User: The target is a glutaredoxin family protein from Micrococcaceae.

Target sequence: MSSVQTPREIKLLVRSGCHLCLAAAKTLDEVTSRLGYTWQSVDIDEDPELLAQHSEEVPVLLVDGRVRDFWVIDAQRLESLLAG

Starting minibinder: GPSDDEEIAALIRMKKSKIEETRPYIEKLREERAALIAAGGKKDLKRAAVILAMIEELTRKIKAMQKRIAKLEAQ

Computed backbone of the complex, before any changes:
Amino acid sequence: MSSVQTPREIKLLVRSGCHLCLAAAKTLDEVTSRLGYTWQSVDIDEDPELLAQHSEEVPVLLVDGRVRDFWVIDAQRLESLLAG
Amino acid sequence: GPSDDEEIAALIRMKKSKIEETRPYIEKLREERAALIAAGGKKDLKRAAVILAMIEELTRKIKAMQKRIAKLEAQ
């Protein structure tokens, strides 16, 4: 029985010069700060494997290693995912 | 195999669903941009330019995703 929130690994895959990525980061900040989580951005331009896998989908939201959203991050969907 | 086919189908559904939810978001961005241009302040016009870039990015991504879906369905 725990009152402590389960840790979640939250990453946003981004590229340089990506306007959608900035908008997605703002949404992540708003939701995660309200729910007590942190997140990190990962610039895929420096990672050939991630670039090959995700270059056309950025920004990509990963939660616990799984793709959960991309392009425009839906705040309510993210909140529901993290509350569960 | 069957689990691979189901994974591909789920991926196609996610991509199609994202395209459909993104279209009205683009229209909302167009409305926001029009309002900013009408307001005409320096910060408003800078924001309008960013919104235009977002619209162009999304439009290109939707077109590319539709091509990707077509390739997945052909397999």
């Amino acid at each position: 029985m725990s009152s402590v929130q389960t840790p979640r690994e939250i990453k946003l895959l981004v590229r340089s010069g990506c306007h959608l990525c900035l908008a997605a980061a703002k949404t992540l900040d708003e939701v995660t700060s309200r729910l007590g989580y942190t997140w990190q951005s990962v610039d895929i331009d420096e990672d050939p494997e991630l670039l090959a896998q995700h270059s056309e989908e950025v920004p990509v939201l990963l939660v616990d290693g799984r793709v959960r959203d991309f392009w425009v991050i839906d705040a309510q969907r993210l909140e529901s995912l993290l509350a569960g | 195999g069957p689990s691979d086919d189901e994974e591909i189908a789920a991926l196609i559904r996610m991509k199609k669903s994202k395209i459909e939810e993104t279209r009205p978001y683009i229209e909302k961005l167009r409305e926001e941009r029009a309002a900013l241009i009408a307001a005409g302040g320096k910060k408003d016009l800078k924001r309008a330019a960013v919104i235009l870039a977002m619209i162009e990015e999304l439009t290109r991504k939707i077109k590319a995703m539709q091509k990707r879906i077509a390739k997945l369905e052909a397999q």

All structures and binding outcomes here are computed predictions, not measurements.

Is L58F with M65I an upgrade over the starting binder?

Reply: No, it's a large predicted downgrade. On the binder's second helix, Leu58 rests against target Leu20, Trp71 and Val72, whereas Phe58 misses Val72. Ile65 keeps methionine's contacts with target Phe70 and Trp71 and adds target Glu57. Binder Lys18, Ala53 and Met54 also lose some packing, perhaps because the ring fits poorly, though neither substitution is tested alone.

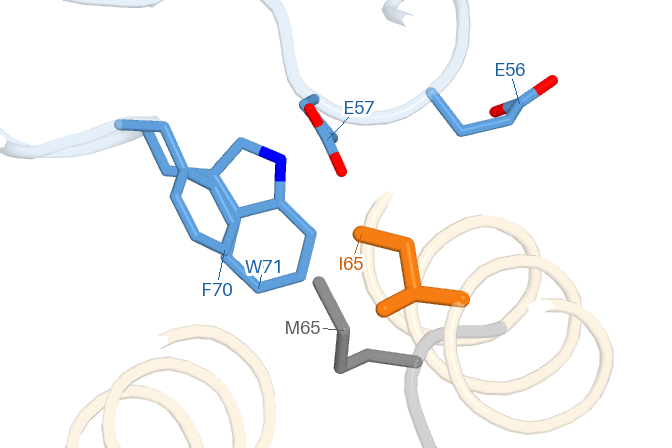
M65I beside target Glu57, Phe70 and Trp71, with the old side chain gray, the new one orange and target residues blue. Here and below, any dashes link polar atoms that lie close in one sampled model; the discussion ignores those that don't recur across predictions.

User: Claim: the T22L and L58F design binds better than the running best. Agree or disagree?

Reply: Disagree; it's predicted to bind worse. Leu22, on the binder's first helix, meets target Trp71 as threonine does. Phe58 now lies against target His19 and Leu20, giving up both Trp71 and Val72. This suggests that leucine spans that hydrophobic patch better than a flat ring.

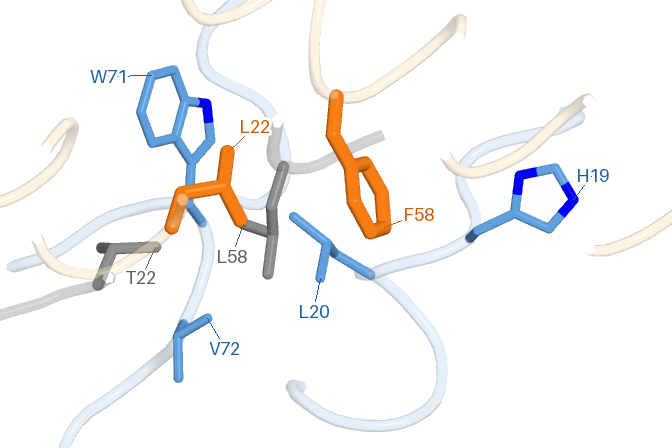
L58F and T22L with target His19, Leu20, Trp71 and Val72.

User: Should I expect K18M with K61R to boost binding?

Reply: No, expect a steep decline. Binder Lys18 forms a salt bridge with target Asp69 and hydrogen bonds to the backbone of Phe70 and Val72. Methionine has no amino group for these bonds and only packs against Phe70. Binder Arg61 keeps lysine's bond to the target backbone at Val58 but loses the one at Glu56. Either set of polar losses could matter.

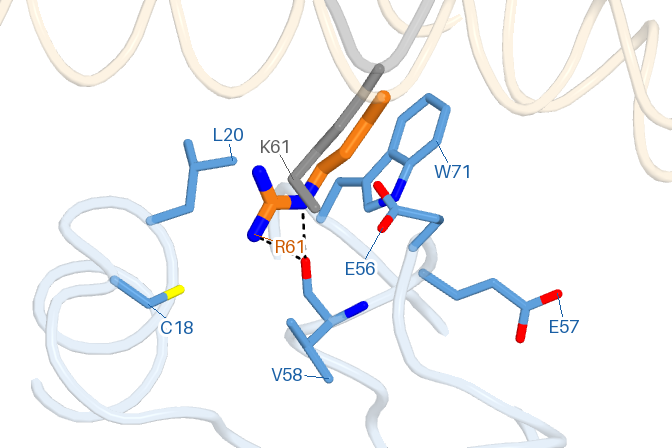
K61R with target Leu20, Glu56, Val58 and Trp71.

User: What does K15R with E21R do to binding?

Reply: Nothing notable; predicted binding holds steady, so neither is kept. On the first helix, Arg15 preserves lysine's salt bridge to target Glu57. Binder Glu21 pairs with target Arg77 but sits near the negative Asp69; Arg21 escapes that repulsion, loses the bridge and faces Arg77's like charge. Binder Lys18 is no longer close to Arg77, so the charge effects may cancel.

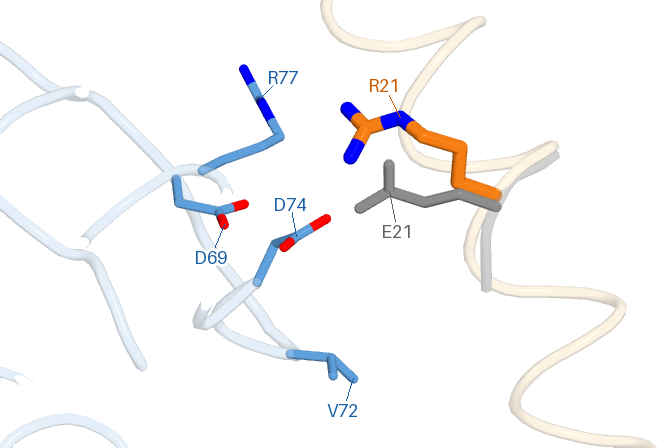
E21R with target Asp69, Asp74 and Arg77.

User: Is E21Q with E57T an upgrade over the running best?

Reply: No, it's a large computed downgrade. The binder's own Glu57, on the second helix, hydrogen bonds to target His19 and to the backbone of His19 and Leu20. A carboxylate suits such exposed backbone at the start of a helix. The shorter Thr57 only touches Leu20, while the neutral Gln21 forfeits the salt bridge to target Arg77.

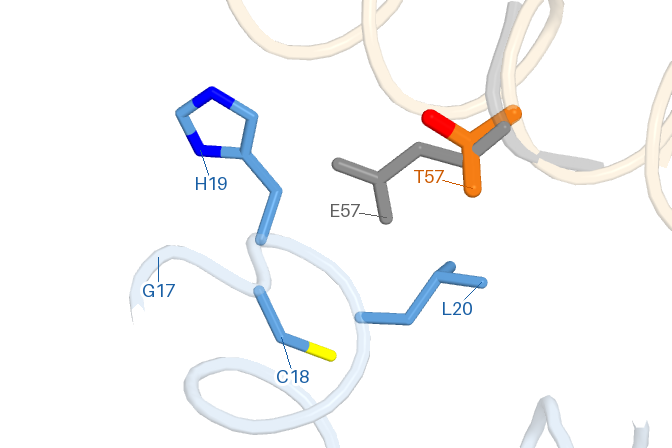
E57T with target Cys18, His19 and Leu20.

User: Claim: the K15R and I19V design binds better than the running best. Agree or disagree?

Reply: Disagree; it's modelled as about equal and isn't carried forward. Binder Arg15 again pairs with target Glu57, and Val19, though a carbon smaller than isoleucine, still reaches target Trp71 from the first helix. Both conservative substitutions appear to do the original jobs.

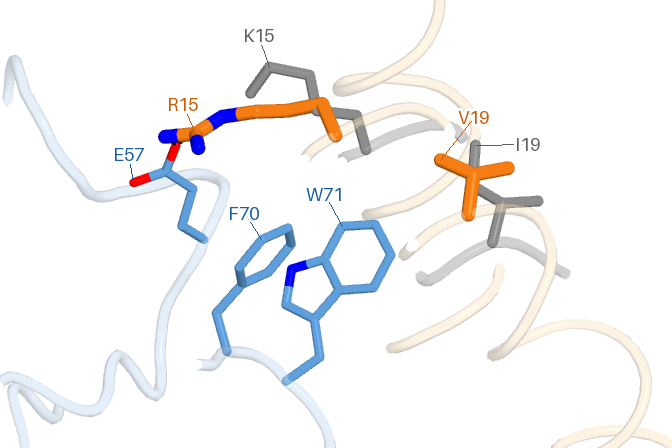
K15R and I19V with target Glu57, Phe70 and Trp71.

User: Should I expect E57R with I62F to boost binding?

Reply: No, expect a sharp decline. Binder Arg57 loses glutamate's hydrogen bonds to target His19 and Leu20 and brings a positive charge near target Arg15. Further along the second helix, Ile62 packs against target Trp71, but Phe62 only grazes it. Both the charge reversal and the looser packing plausibly contribute.

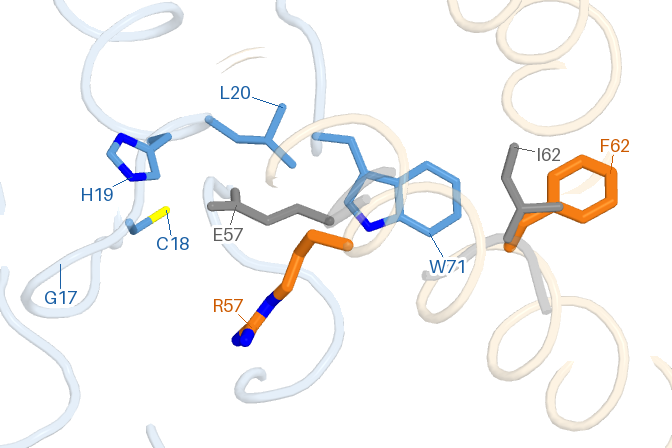
E57R and I62F with target His19, Leu20 and Trp71.

User: What does E57G with M65L do to binding?

Reply: It weakens predicted binding. Binder Leu65 retains methionine's contacts with target Phe70 and Trp71, but Gly57 has no side chain to hold target His19 and Leu20. Binder Val50 gains a contact with His19, apparently too little to replace the hydrogen bonds.

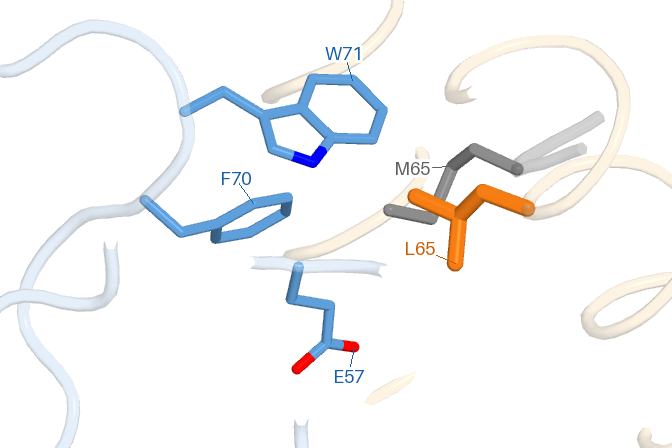
M65L with target Glu57, Phe70 and Trp71.

User: Is L58W with I62F an upgrade over the running best?

Reply: No, it's a predicted downgrade. Both new rings contact target Trp71, but Trp58 lacks leucine's contact with Val72. Binder Ile19, Tyr25 and Ala53 lose their packing, while Leu11 and Lys15 gain some. The added bulk may disturb how the helices sit on the target.

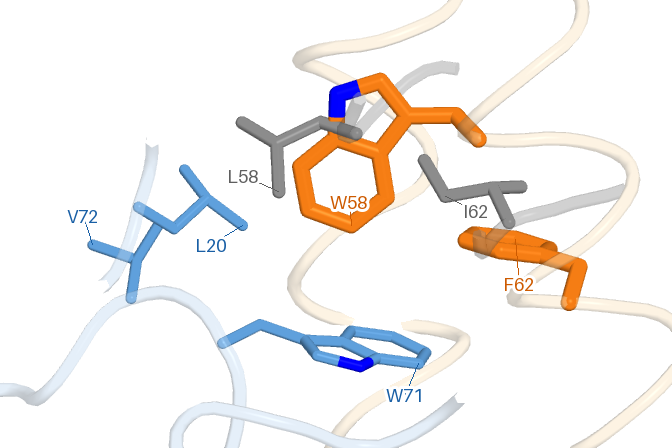
L58W and I62F with target Leu20, Trp71 and Val72.

User: Claim: the Y25I and M65I design binds better than the running best. Agree or disagree?

Reply: Agree, it's predicted to bind better, and it replaces the starting design as the running best. Ile25, on the first helix, keeps tyrosine's contact with target Val72. Ile65 stays on target Trp71 and trades Phe70 for Glu56, which binder Lys61 now packs against too. Compact branched side chains may fit better, but these small contact changes don't clearly explain the gain. M65I fares far worse alongside L58F, so its partner matters.

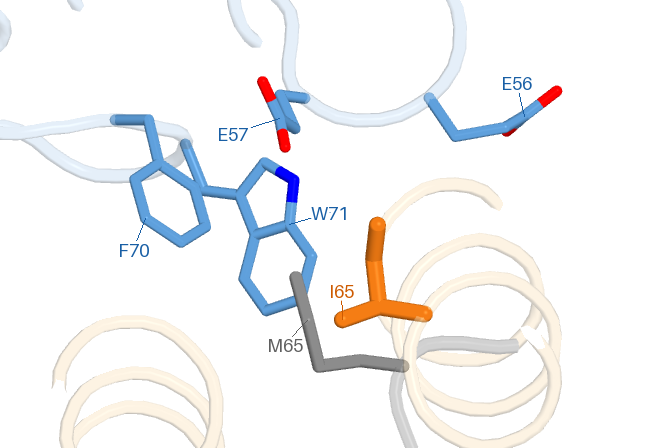
M65I with target Glu56, Phe70 and Trp71.

User: Should I expect E57Q with K61E to boost binding?

Reply: No, expect a decline. Binder Gln57 touches target His19 without glutamate's hydrogen bonds. Glu61 bonds to target His19 and Trp71 instead of the Val58 backbone, possibly steered away by the acidic Glu56. The binder shifts, gaining salt bridges through its Asp4 and Glu7 but losing those of its Lys15 and Lys18.

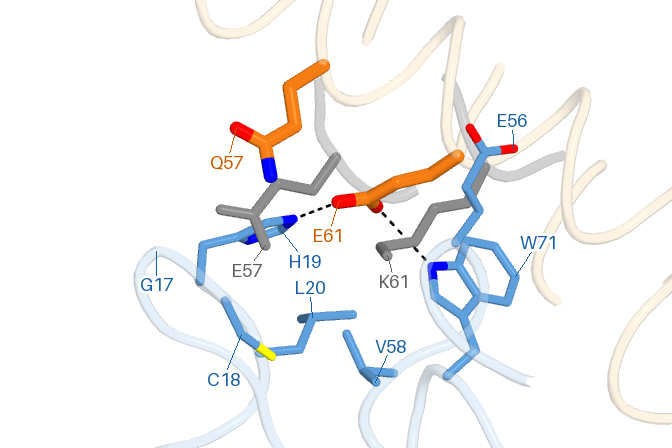
K61E and E57Q with target His19, Glu56, Val58 and Trp71.

User: What does K61L with R68Q do to binding?

Reply: It weakens modelled binding. Binder Leu61 lies against target Glu57 and Trp71, but its side chain cannot make lysine's hydrogen bond to the Val58 backbone. Position 68, late in the second helix, only skims the target as either residue. The lost bond is a plausible cause, although the pair also removes two positive charges near an acidic surface.

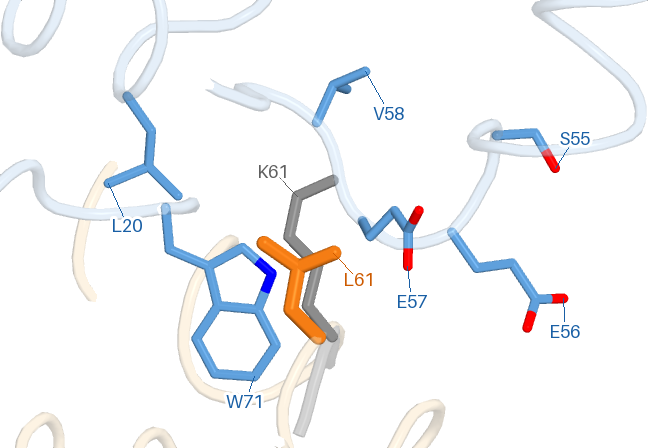
K61L with target Glu56, Glu57, Val58 and Trp71.

User: Is I19L with E21Y an upgrade over the running best?

Reply: No, it's a major predicted downgrade. Binder Leu19 loses isoleucine's hold on target Trp71, hinting that branching matters as well as hydrophobicity. Tyr21 gives up the salt bridge to target Arg77 and merely brushes Asp74. Binder Met14 also comes away from target Phe70. Either substitution could be responsible.

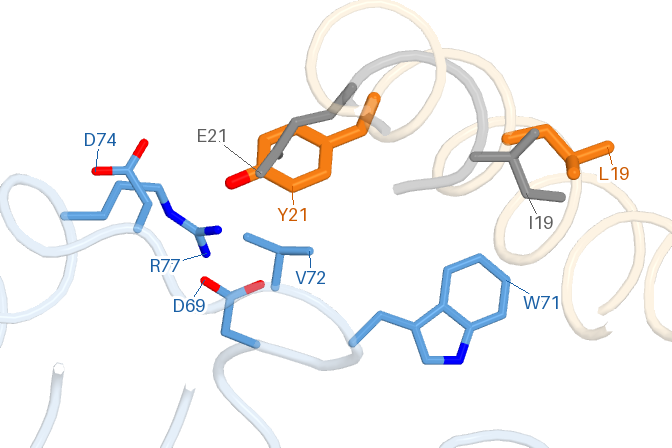
E21Y and I19L with target Trp71, Asp74 and Arg77.

User: Claim: the K18F and L58N design binds better than the running best. Agree or disagree?

Reply: Disagree; it's computed to bind far worse. Binder Phe18 touches target Trp71 and Val72 but cannot supply lysine's salt bridge or backbone bonds. The polar Asn58 makes no lasting contact with the hydrophobic patch that leucine covers. The binder settles into a different position, probably because two anchors go at once.

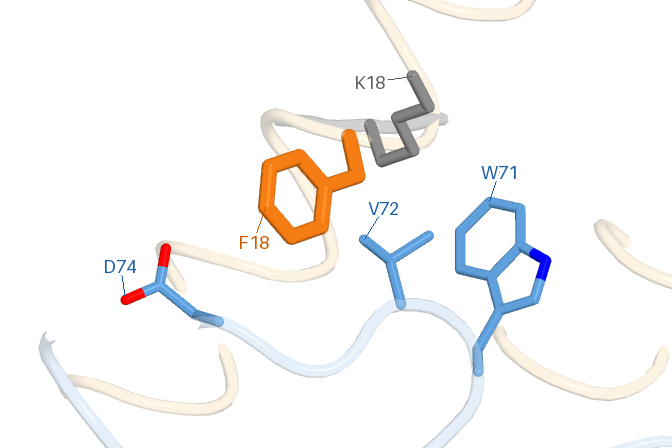
K18F with target Trp71, Val72 and Asp74, with the old binder laid onto the new pose.

User: Should I expect K15Y with K61H to boost binding?

Reply: Yes, a boost is predicted, and both join Y25I and M65I in the running best. Binder Tyr15 replaces the salt bridge to target Glu57 with a hydrogen bond and packs against that residue and Phe70. His61 leaves target Leu20 but keeps the Val58 backbone bond and adds bonds to the backbone and side chain of Glu56. Binder Arg68 also gains a salt bridge to target Glu57. Rings that both pack and hydrogen bond seem to suit this region, though neither can be credited alone.

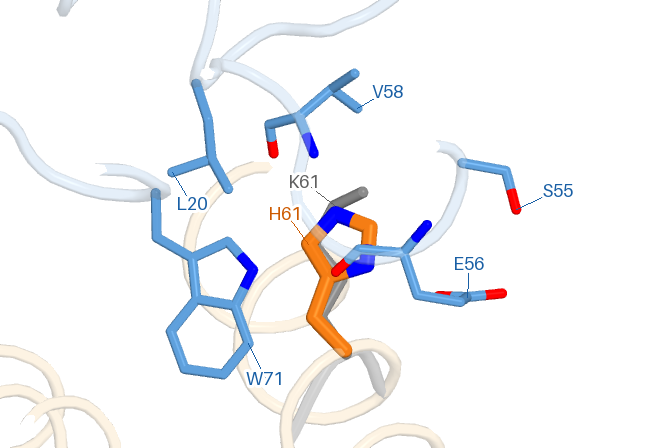
K61H with target Leu20, Glu56, Val58 and Trp71.

User: What does V50Y with R60D do to binding?

Reply: Nothing notable; computed binding holds steady, and the running best stands. On the second helix, Val50 hardly reaches target His19, whereas Tyr50 bonds to its backbone and packs against it and Leu22. Binder position 60 only grazes target Glu56, whichever charge it carries. The contacts don't explain why the extra interactions bring no gain.

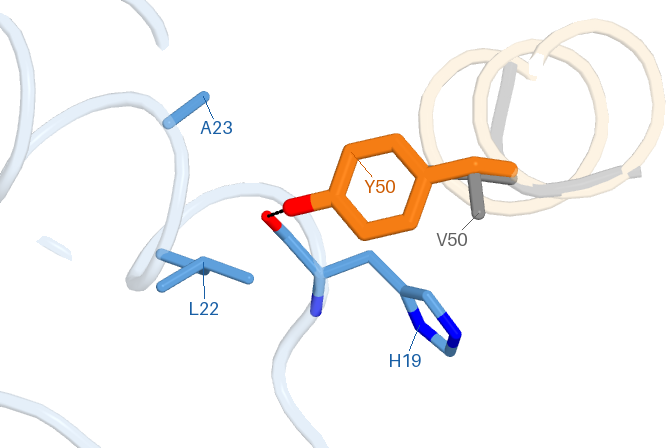
V50Y with target His19, Leu22 and Ala23.

User: Is K18I with R60I an upgrade over the running best?

Reply: No, it's a large predicted downgrade. Binder Ile18 still packs against target Phe70 and Trp71, but the Asp69 salt bridge and backbone bonds disappear. Binder Tyr15 also loses its hydrogen bond and its contact with target Phe70. Ile60 gives up only a glancing touch on target Glu56, so losing Lys18 is the likelier cause.

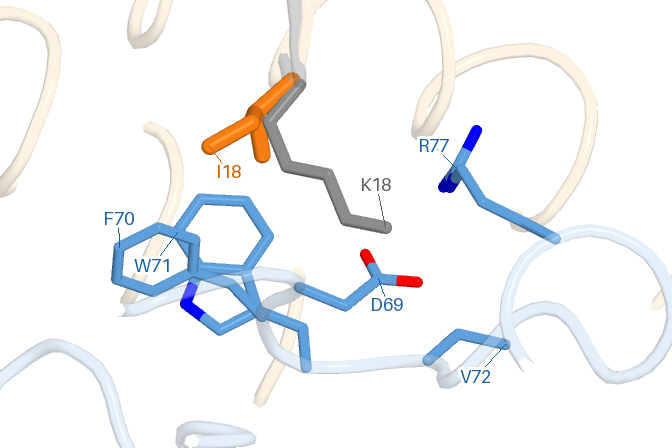
K18I with target Asp69, Phe70, Trp71 and Val72.

User: Which design is best overall?

Reply: The one carrying K15Y, Y25I, K61H and M65I. It is predicted to bind far better than the start, and its interface is modelled with confidence.

Final sequence: GPSDDEEIAALIRMYKSKIEETRPIIEKLREERAALIAAGGKKDLKRAAVILAMIEELTRHIKAIQKRIAKLEAQ

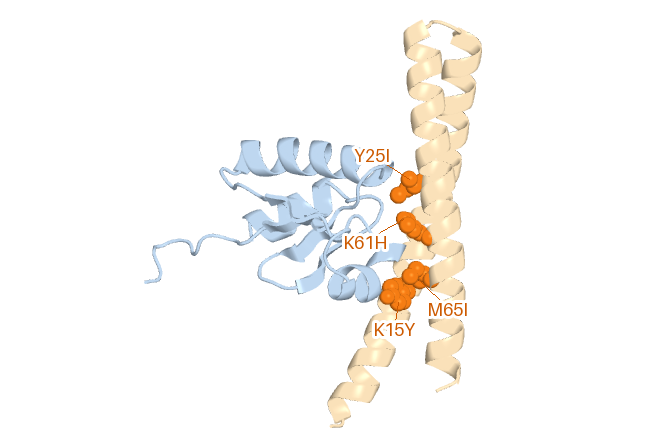
The final complex, with the target pale blue, the binder pale orange and side chains that differ from the start as orange spheres.

User: What does this target want from a binder?

Reply: The predictions favor a close-fitting hydrophobic center bordered by hydrogen bonds to the target's backbone. Because the substitutions come in pairs, each position's preference is an inference.

At the center, binder Ile19, Thr22, Leu58, Ile62 and Ile65 surround target Trp71, and binder Ile25 covers target Val72. Branched side chains of modest size are favored here, and valine appears tolerable at 19.

Around it, binder position 18 favors lysine, for target Asp69 and the backbone of Phe70 and Val72. Binder position 57 favors glutamate, for target His19 and Leu20. Every design replacing either is predicted to bind worse. Facing target Glu56, Glu57 and Val58, the favored pair is binder Tyr15 and His61, which combine hydrogen bonding with packing. Binder positions 50 and 60 appear more forgiving.

The predictions argue against aromatic rings at binder positions 58 and 62, asparagine at 58, leucine at 19, and arginine, glutamate or leucine at 61. They favor keeping the backbone bonds and central fit intact over adding contacts at the rim.